The starting design is a 126-residue nanobody set against a bacterial tRNA (cytidine(34)-2'-O)-methyltransferase, possibly one domain of it.

Target sequence: MLVALFEPEIPQNTGNIIRLCANVGLSLDVVKPLGFTLNDKHLKRAGLDYHDRVTIFQHADAESFYAHHADRRVIAFSTKATHYYHHFQFMETDVLLFGPESRGLDQHTLSRCDATLRLPMQPVSRSLNLANTVSIVVYEALRQCDFRGLV

Starting nanobody: QVQLQESGGGLVAAGGSLRLSCAASGNSDFIFVMGWYRQAPGKERELVASITKRGKAKYADSVKGRFTISRDNAKNTVYLAMASLKPEDTAVYYCAASYYPAKSRRGYRPEDFQYWGQGTQVTVSS

This is the structural model for those sequences.
Amino acid sequence: MLVALFEPEIPQNTGNIIRLCANVGLSLDVVKPLGFTLNDKHLKRAGLDYHDRVTIFQHADAESFYAHHADRRVIAFSTKATHYYHHFQFMETDVLLFGPESRGLDQHTLSRCDATLRLPMQPVSRSLNLANTVSIVVYEALRQCDFRGLV
Amino acid sequence: QVQLQESGGGLVAAGGSLRLSCAASGNSDFIFVMGWYRQAPGKERELVASITKRGKAKYADSVKGRFTISRDNAKNTVYLAMASLKPEDTAVYYCAASYYPAKSRRGYRPEDFQYWGQGTQVTVSS
């Protein structure tokens, strides 16, 4: 299982997600373009010293990303979805894909995924913070495998 | 729960063509892989072709270059275009589907598929 960020825009969110991935033993993919450089001081502050503990793979574009993961399920998260994340059975080989903060995943990108899921929210809510969304989804997937390898 | 319905089988002369279809219904939105198996009398069921939701196809060596698998995700339907048919292609053709990738990196086995159709007969006359 790995986390993939599609064209992430806010370095603090990516830094927080790096920290999450390091602490739970997941690798991280990012799909270019990024809204920041990997040298960004806000990303490094949020990621602290966890950068050395996580493998970060950069994909030049969406096509490269999908080709790299041709044998894995790509599971997208979007407020446009009709299926809830907590009703879905995750696998250890799944790629968990999250969209850019300001606009989410567009319909073209969603149509290329194997499943599209959403988190329940109050009716008036628009979206959750990216790092919070990633953390919630990752911990549900980990819960389904009884937190194997974690204490 | 998923139901698979095959169609398009029949009798065809050697060198001819057929196109099989298999429509998935029920809770079919998350089907990852669909495929075709065949079983000739007295033989074991063998994989003919498989295709993932994102279009990655694999073929048995015996059908490469003659058969083409395709998938219409909007209709949850898989197709097998069979060309240059030979008498040894005579078999019952079964549609198969799974929510999950193969457990082995060596490829898909019958036990990897959760759902099966009832089969459609293809007979190739000499």

Numbering runs sequentially along each chain, with no antibody scheme applied. All structures and binding effects here come from computation, and none has been measured.

The nanobody uses all three binding loops. From CDR1, F30 lies against target H83, F88 and A115, with F32 beside the target loop containing R72 and R73. From CDR2, K53, R54 and K56 bring positive charge toward target D114 and D71. From CDR3, Y100 and P101 cover target R73 and M91. Each candidate is compared with the baseline, the best design so far.

The first candidate is Y99R in CDR3, where the binder's tyrosine only grazes target R73. On a quick pass, Y99R seems to help predicted binding, and it enters the baseline. R99 makes a hydrogen bond to R73 through the backbone. Two arginines would not ordinarily attract, so the gain may come from how the loop settles.

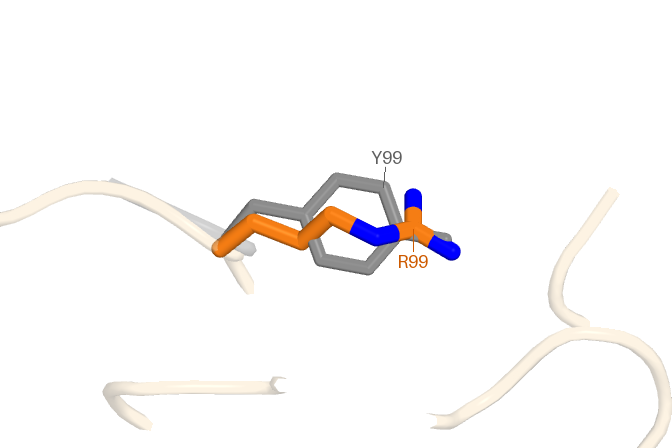
Y99R is shown with the old side chain in gray and the new one in orange; target residues, blue in these close-ups, are too distant to be drawn here. The close-ups each come from a single predicted structure, whose polar contacts are dashed; the description keeps to bonds found in a majority of the models.

Next door, Y100F removes the hydroxyl from a binder ring that rests on target R73 and M91. The binding prediction is about unchanged, so the baseline keeps Y100. The phenylalanine retains both contacts and also reaches Q89, which suggests that the hydroxyl contributes little.

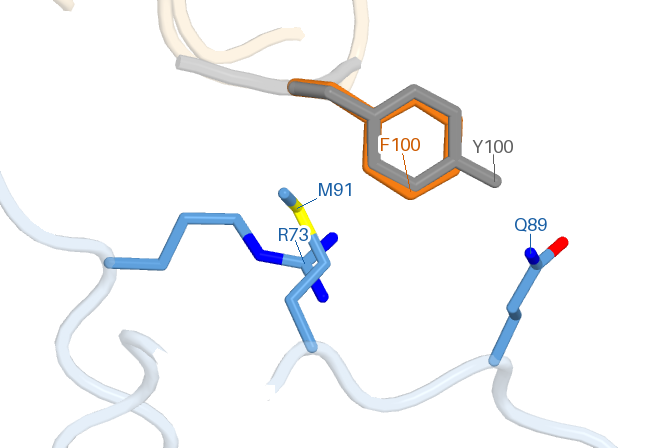
Y100F is shown with target R73, Q89 and M91.

Y100L replaces that same ring over R73 and M91 with a branched aliphatic side chain. Taken on its own, Y100L appears to disfavor binding in the model. Leucine holds on to M91 but loses R73. A flat aromatic face, which both tyrosine and phenylalanine offer, probably suits the target's arginine better.

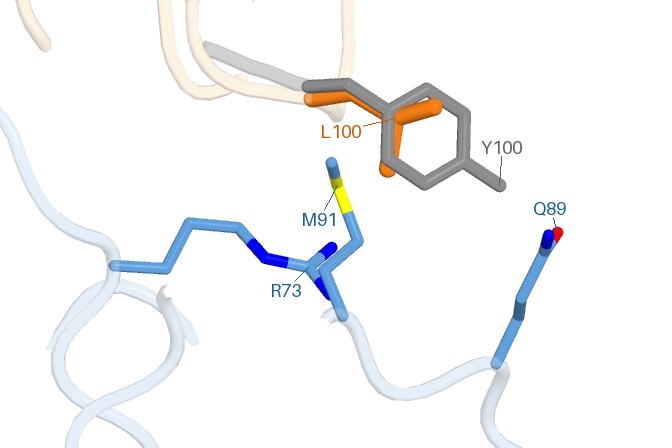
Y100L is shown with target R73, Q89 and M91.

R54T moves us to CDR2. The binder's R54 hydrogen-bonds to the backbone of target Y66, H69 and R72, leans on R112 and forms a salt bridge with D114. For R54T, the model expects binding to fall sharply. No reliable pose emerges, so there are no new contacts to read. Threonine is presumably too short to reach those backbone groups, and it has no charge to offer D114.

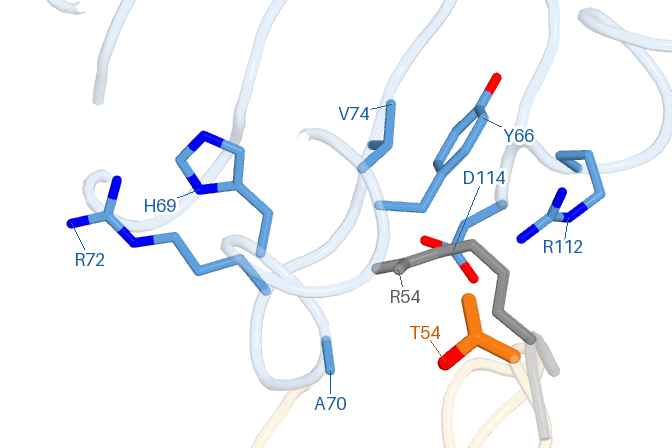
R54T is shown with target Y66, H69, R72, R112 and D114.

D29F puts a large ring in CDR1, where the binder's aspartate just brushes target H83. At first pass, D29F seems to hurt predicted binding badly, and the nanobody cannot be placed with confidence. The faint original contact does not explain this. The aspartate may support the loop's shape, or the ring may not fit.

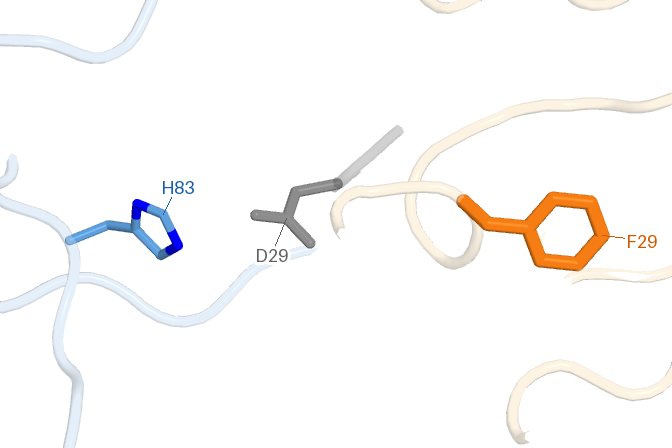
D29F is laid onto the earlier design's pose, beside target H83.

R54A cuts the binder's arginine down to a methyl group, removing the side chain that links the target backbone to D114. The computed call is that binding is greatly weakened relative to the baseline. There is no dependable pose. Since a small nonpolar residue fares as poorly as threonine, the likely cause is the loss of what arginine supplies.

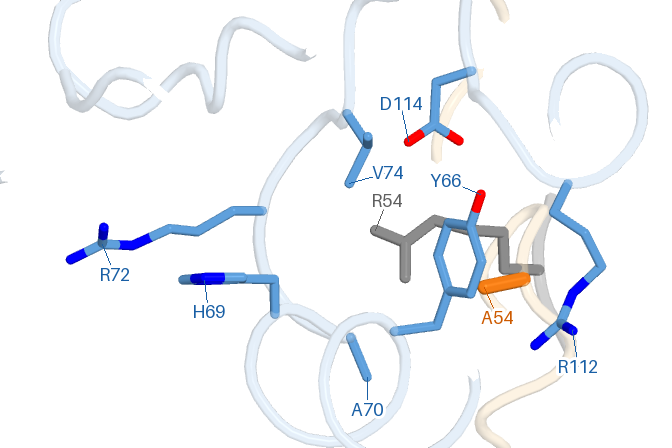
R54A is shown with target Y66, H69, R72, R112 and D114.

F32I changes the CDR1 ring that nestles against target R72, R73 and D114. By itself, F32I appears to disfavor predicted binding strongly. The model settles on no convincing arrangement. Although these neighbors are charged, arginines offer flat groups and long carbon stems to an aromatic ring, and isoleucine probably cannot cover them in the same way.

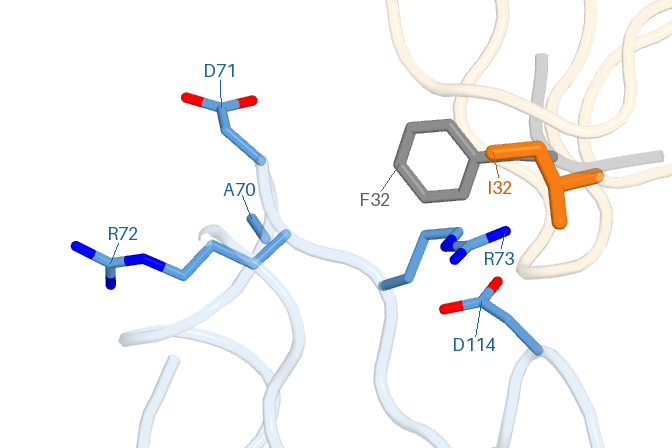
F32I is shown with target R72, R73 and D114.

K56V replaces a CDR2 lysine that touches target A70 and D71 and forms a salt bridge with the latter. For K56V, the model expects binding roughly to hold, and the baseline retains lysine. Valine keeps only A70, while binder R54 gains close contact with D114. The lost salt bridge may be worth little, as is common for exposed ion pairs, or the adjustment at R54 may offset it.

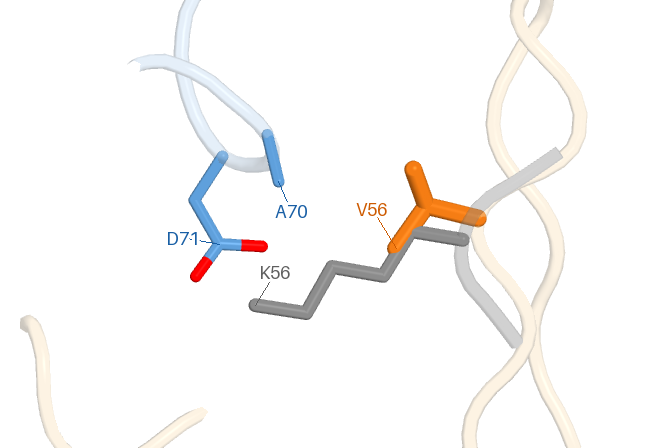
K56V is shown with target A70 and D71.

R54K keeps a positive charge at the binder position that engages target D114, R112 and the backbone of Y66, H69 and R72. A quick look at R54K suggests a severe loss of predicted binding. Lysine preserves the D114 salt bridge and the R72 backbone bond, and it touches A70. However, the Y66, H69 and R112 contacts disappear, and binder K56 no longer rests against D71. Charge alone seems insufficient: arginine's broad guanidinium group can donate hydrogen bonds across a span that lysine's amine cannot cover.

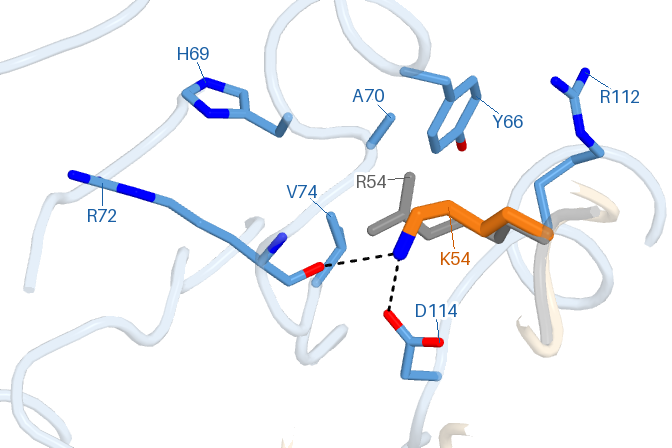
R54K is shown with target Y66, H69, A70, R72, R112 and D114.

R54Y offers a ring and a hydroxyl in place of the arginine's backbone bonds and D114 salt bridge. Predicted binding comes out far weaker than the baseline's, with no trustworthy pose. Tyrosine is long and can donate a hydrogen bond, but it is neutral and probably cannot reproduce that polar network.

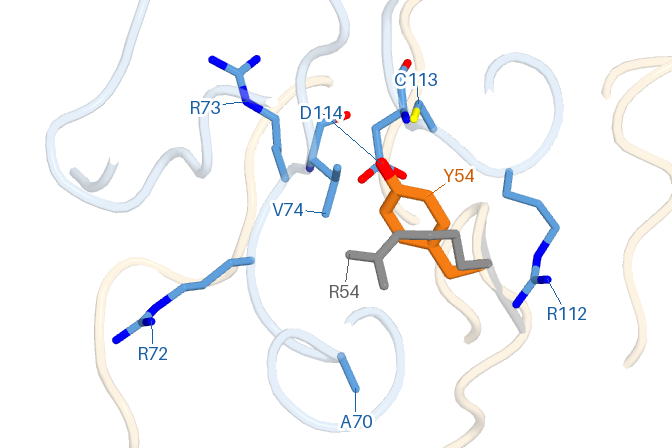
R54Y is laid onto the earlier design's pose, near target R72, R112 and D114.

R54L puts a purely hydrophobic side chain where the binder's arginine meets the target backbone, R112 and D114. Considered alone, R54L appears strongly unfavorable to binding in the model. Again the placement is unresolved. Leucine might mimic the arginine's carbon stem, but the polar tip is likely what this site needs.

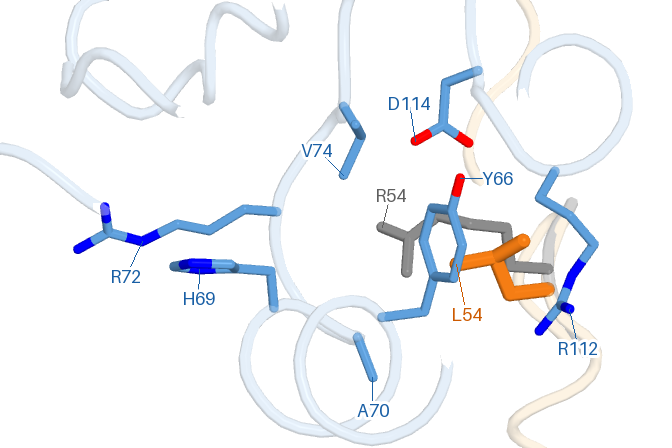
R54L is shown with target Y66, H69, R72, R112 and D114.

F32R swaps the binder ring beside target R72, R73 and D114 for a positive side chain. For F32R, the model expects binding to drop steeply, and it finds no credible pose. An arginine could in principle pair with D114, but it gives up the ring and brings like charge close to R72 and R73, either of which could account for the loss.

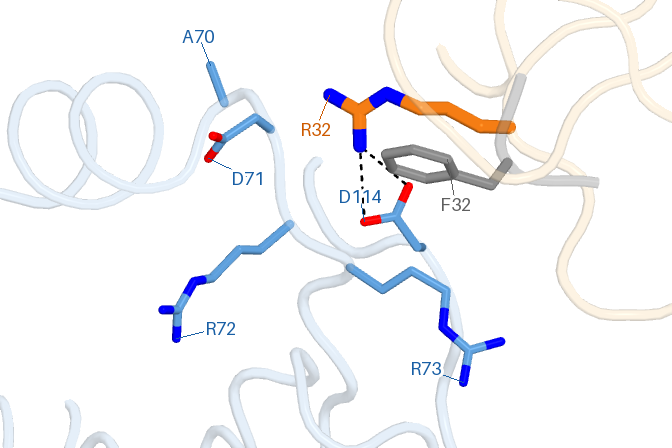
F32R is shown with target R72, R73 and D114.

K53A shortens a CDR2 lysine that lies along target D114 and hydrogen-bonds to its backbone. On a quick pass, K53A seems to hurt predicted binding. Alanine loses the bond and makes only glancing contact with D114. The lysine's reach appears useful, although the penalty is milder than for the edits at position 54.

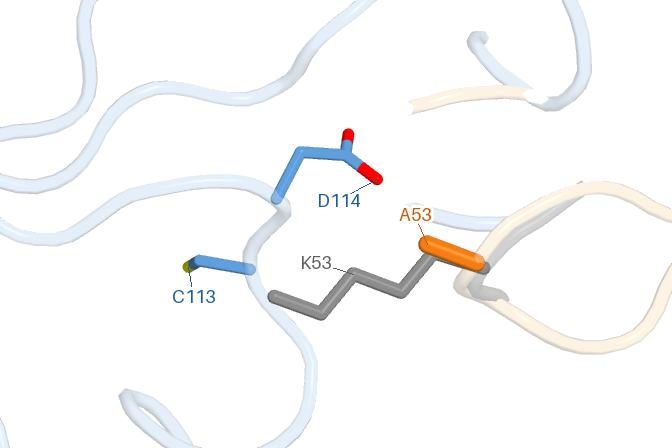
K53A is shown with target C113 and D114.

P101I changes a CDR3 proline that, in the current baseline, contacts only target R73. The prediction is weakened binding. Isoleucine leaves R73 for M91 and T93, and binder Y100 picks up Q89. New contacts need not mean a better fit, and the branched bulk may sit awkwardly here.

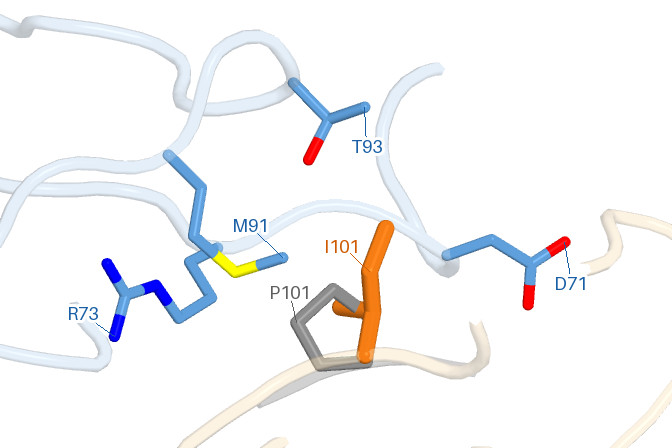
P101I is shown with target R73, M91 and T93.

F32L tries another hydrophobic replacement for the binder ring against target R72, R73 and D114. In isolation, F32L appears to disfavor predicted binding heavily, leaving no well-defined pose. With isoleucine, arginine and leucine all faring badly, the common explanation is probably the missing aromatic ring.

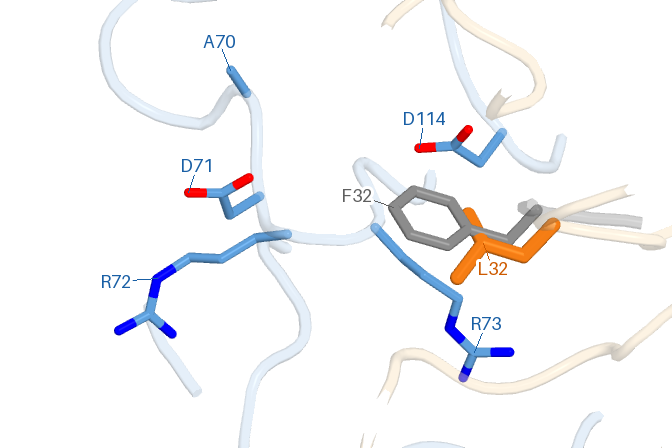
F32L is shown with target R72, R73 and D114.

P101A puts a small side chain in place of the binder proline touching target R73. For P101A, the model expects binding to rise, and the edit joins Y99R in the baseline. Alanine contacts M91, while binder Y100 gains Q89 and R54 fits more closely against D114. Isoleucine also reaches M91 and brings Y100 to Q89, so those contacts alone cannot explain the gain. A plausible reading is that replacing proline lets the loop adjust, which pays off when the new side chain is small.

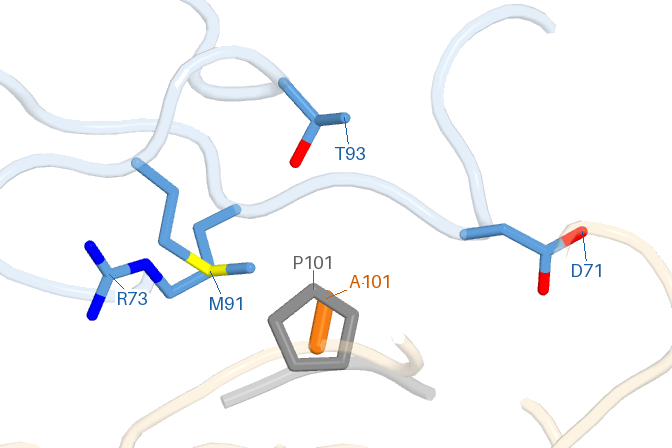
P101A is shown with target R73, M91 and T93.

The best design overall carries Y99R and P101A. It is predicted to bind far better than the starting design, with moderate confidence in its modelled interface.

Final nanobody: QVQLQESGGGLVAAGGSLRLSCAASGNSDFIFVMGWYRQAPGKERELVASITKRGKAKYADSVKGRFTISRDNAKNTVYLAMASLKPEDTAVYYCAASRYAAKSRRGYRPEDFQYWGQGTQVTVSS

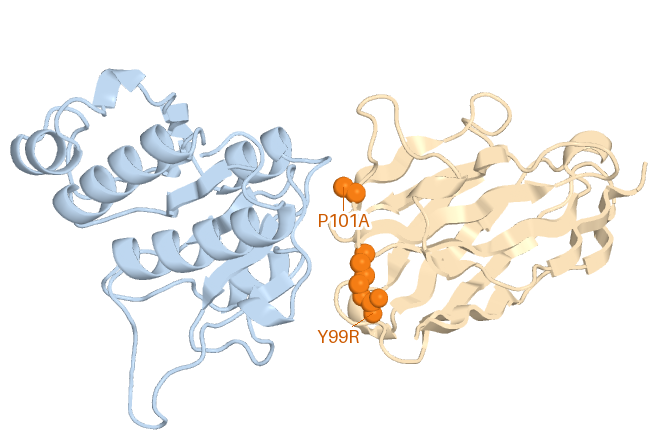
The whole final complex shows the target in pale blue and the binder in pale orange, with the side chains that differ from the start as orange spheres.

For this target, the predictions favor an interface built around binder R54 and F32. Position 54 wants arginine, which ties the backbone of target Y66, H69 and R72 to D114, and even lysine is a poor substitute. Position 32 wants its phenylalanine against target R72 and R73. In support, they favor lysine at 53 along target D114 and an aromatic ring at 100, either tyrosine or phenylalanine, over target R73 and M91. Elsewhere in CDR3, they prefer arginine to tyrosine at 99 and a small alanine at 101.

Binder position 56 tolerates valine despite losing its salt bridge. In the final model, binder F30 lies against target H83, F88, A115 and L117, and binder K58 pairs with target D71, but neither position is tested by an edit. The predictions argue against replacing R54, putting aliphatic or positive side chains at 32, shortening K53, or using leucine at 100, isoleucine at 101 or phenylalanine at 29.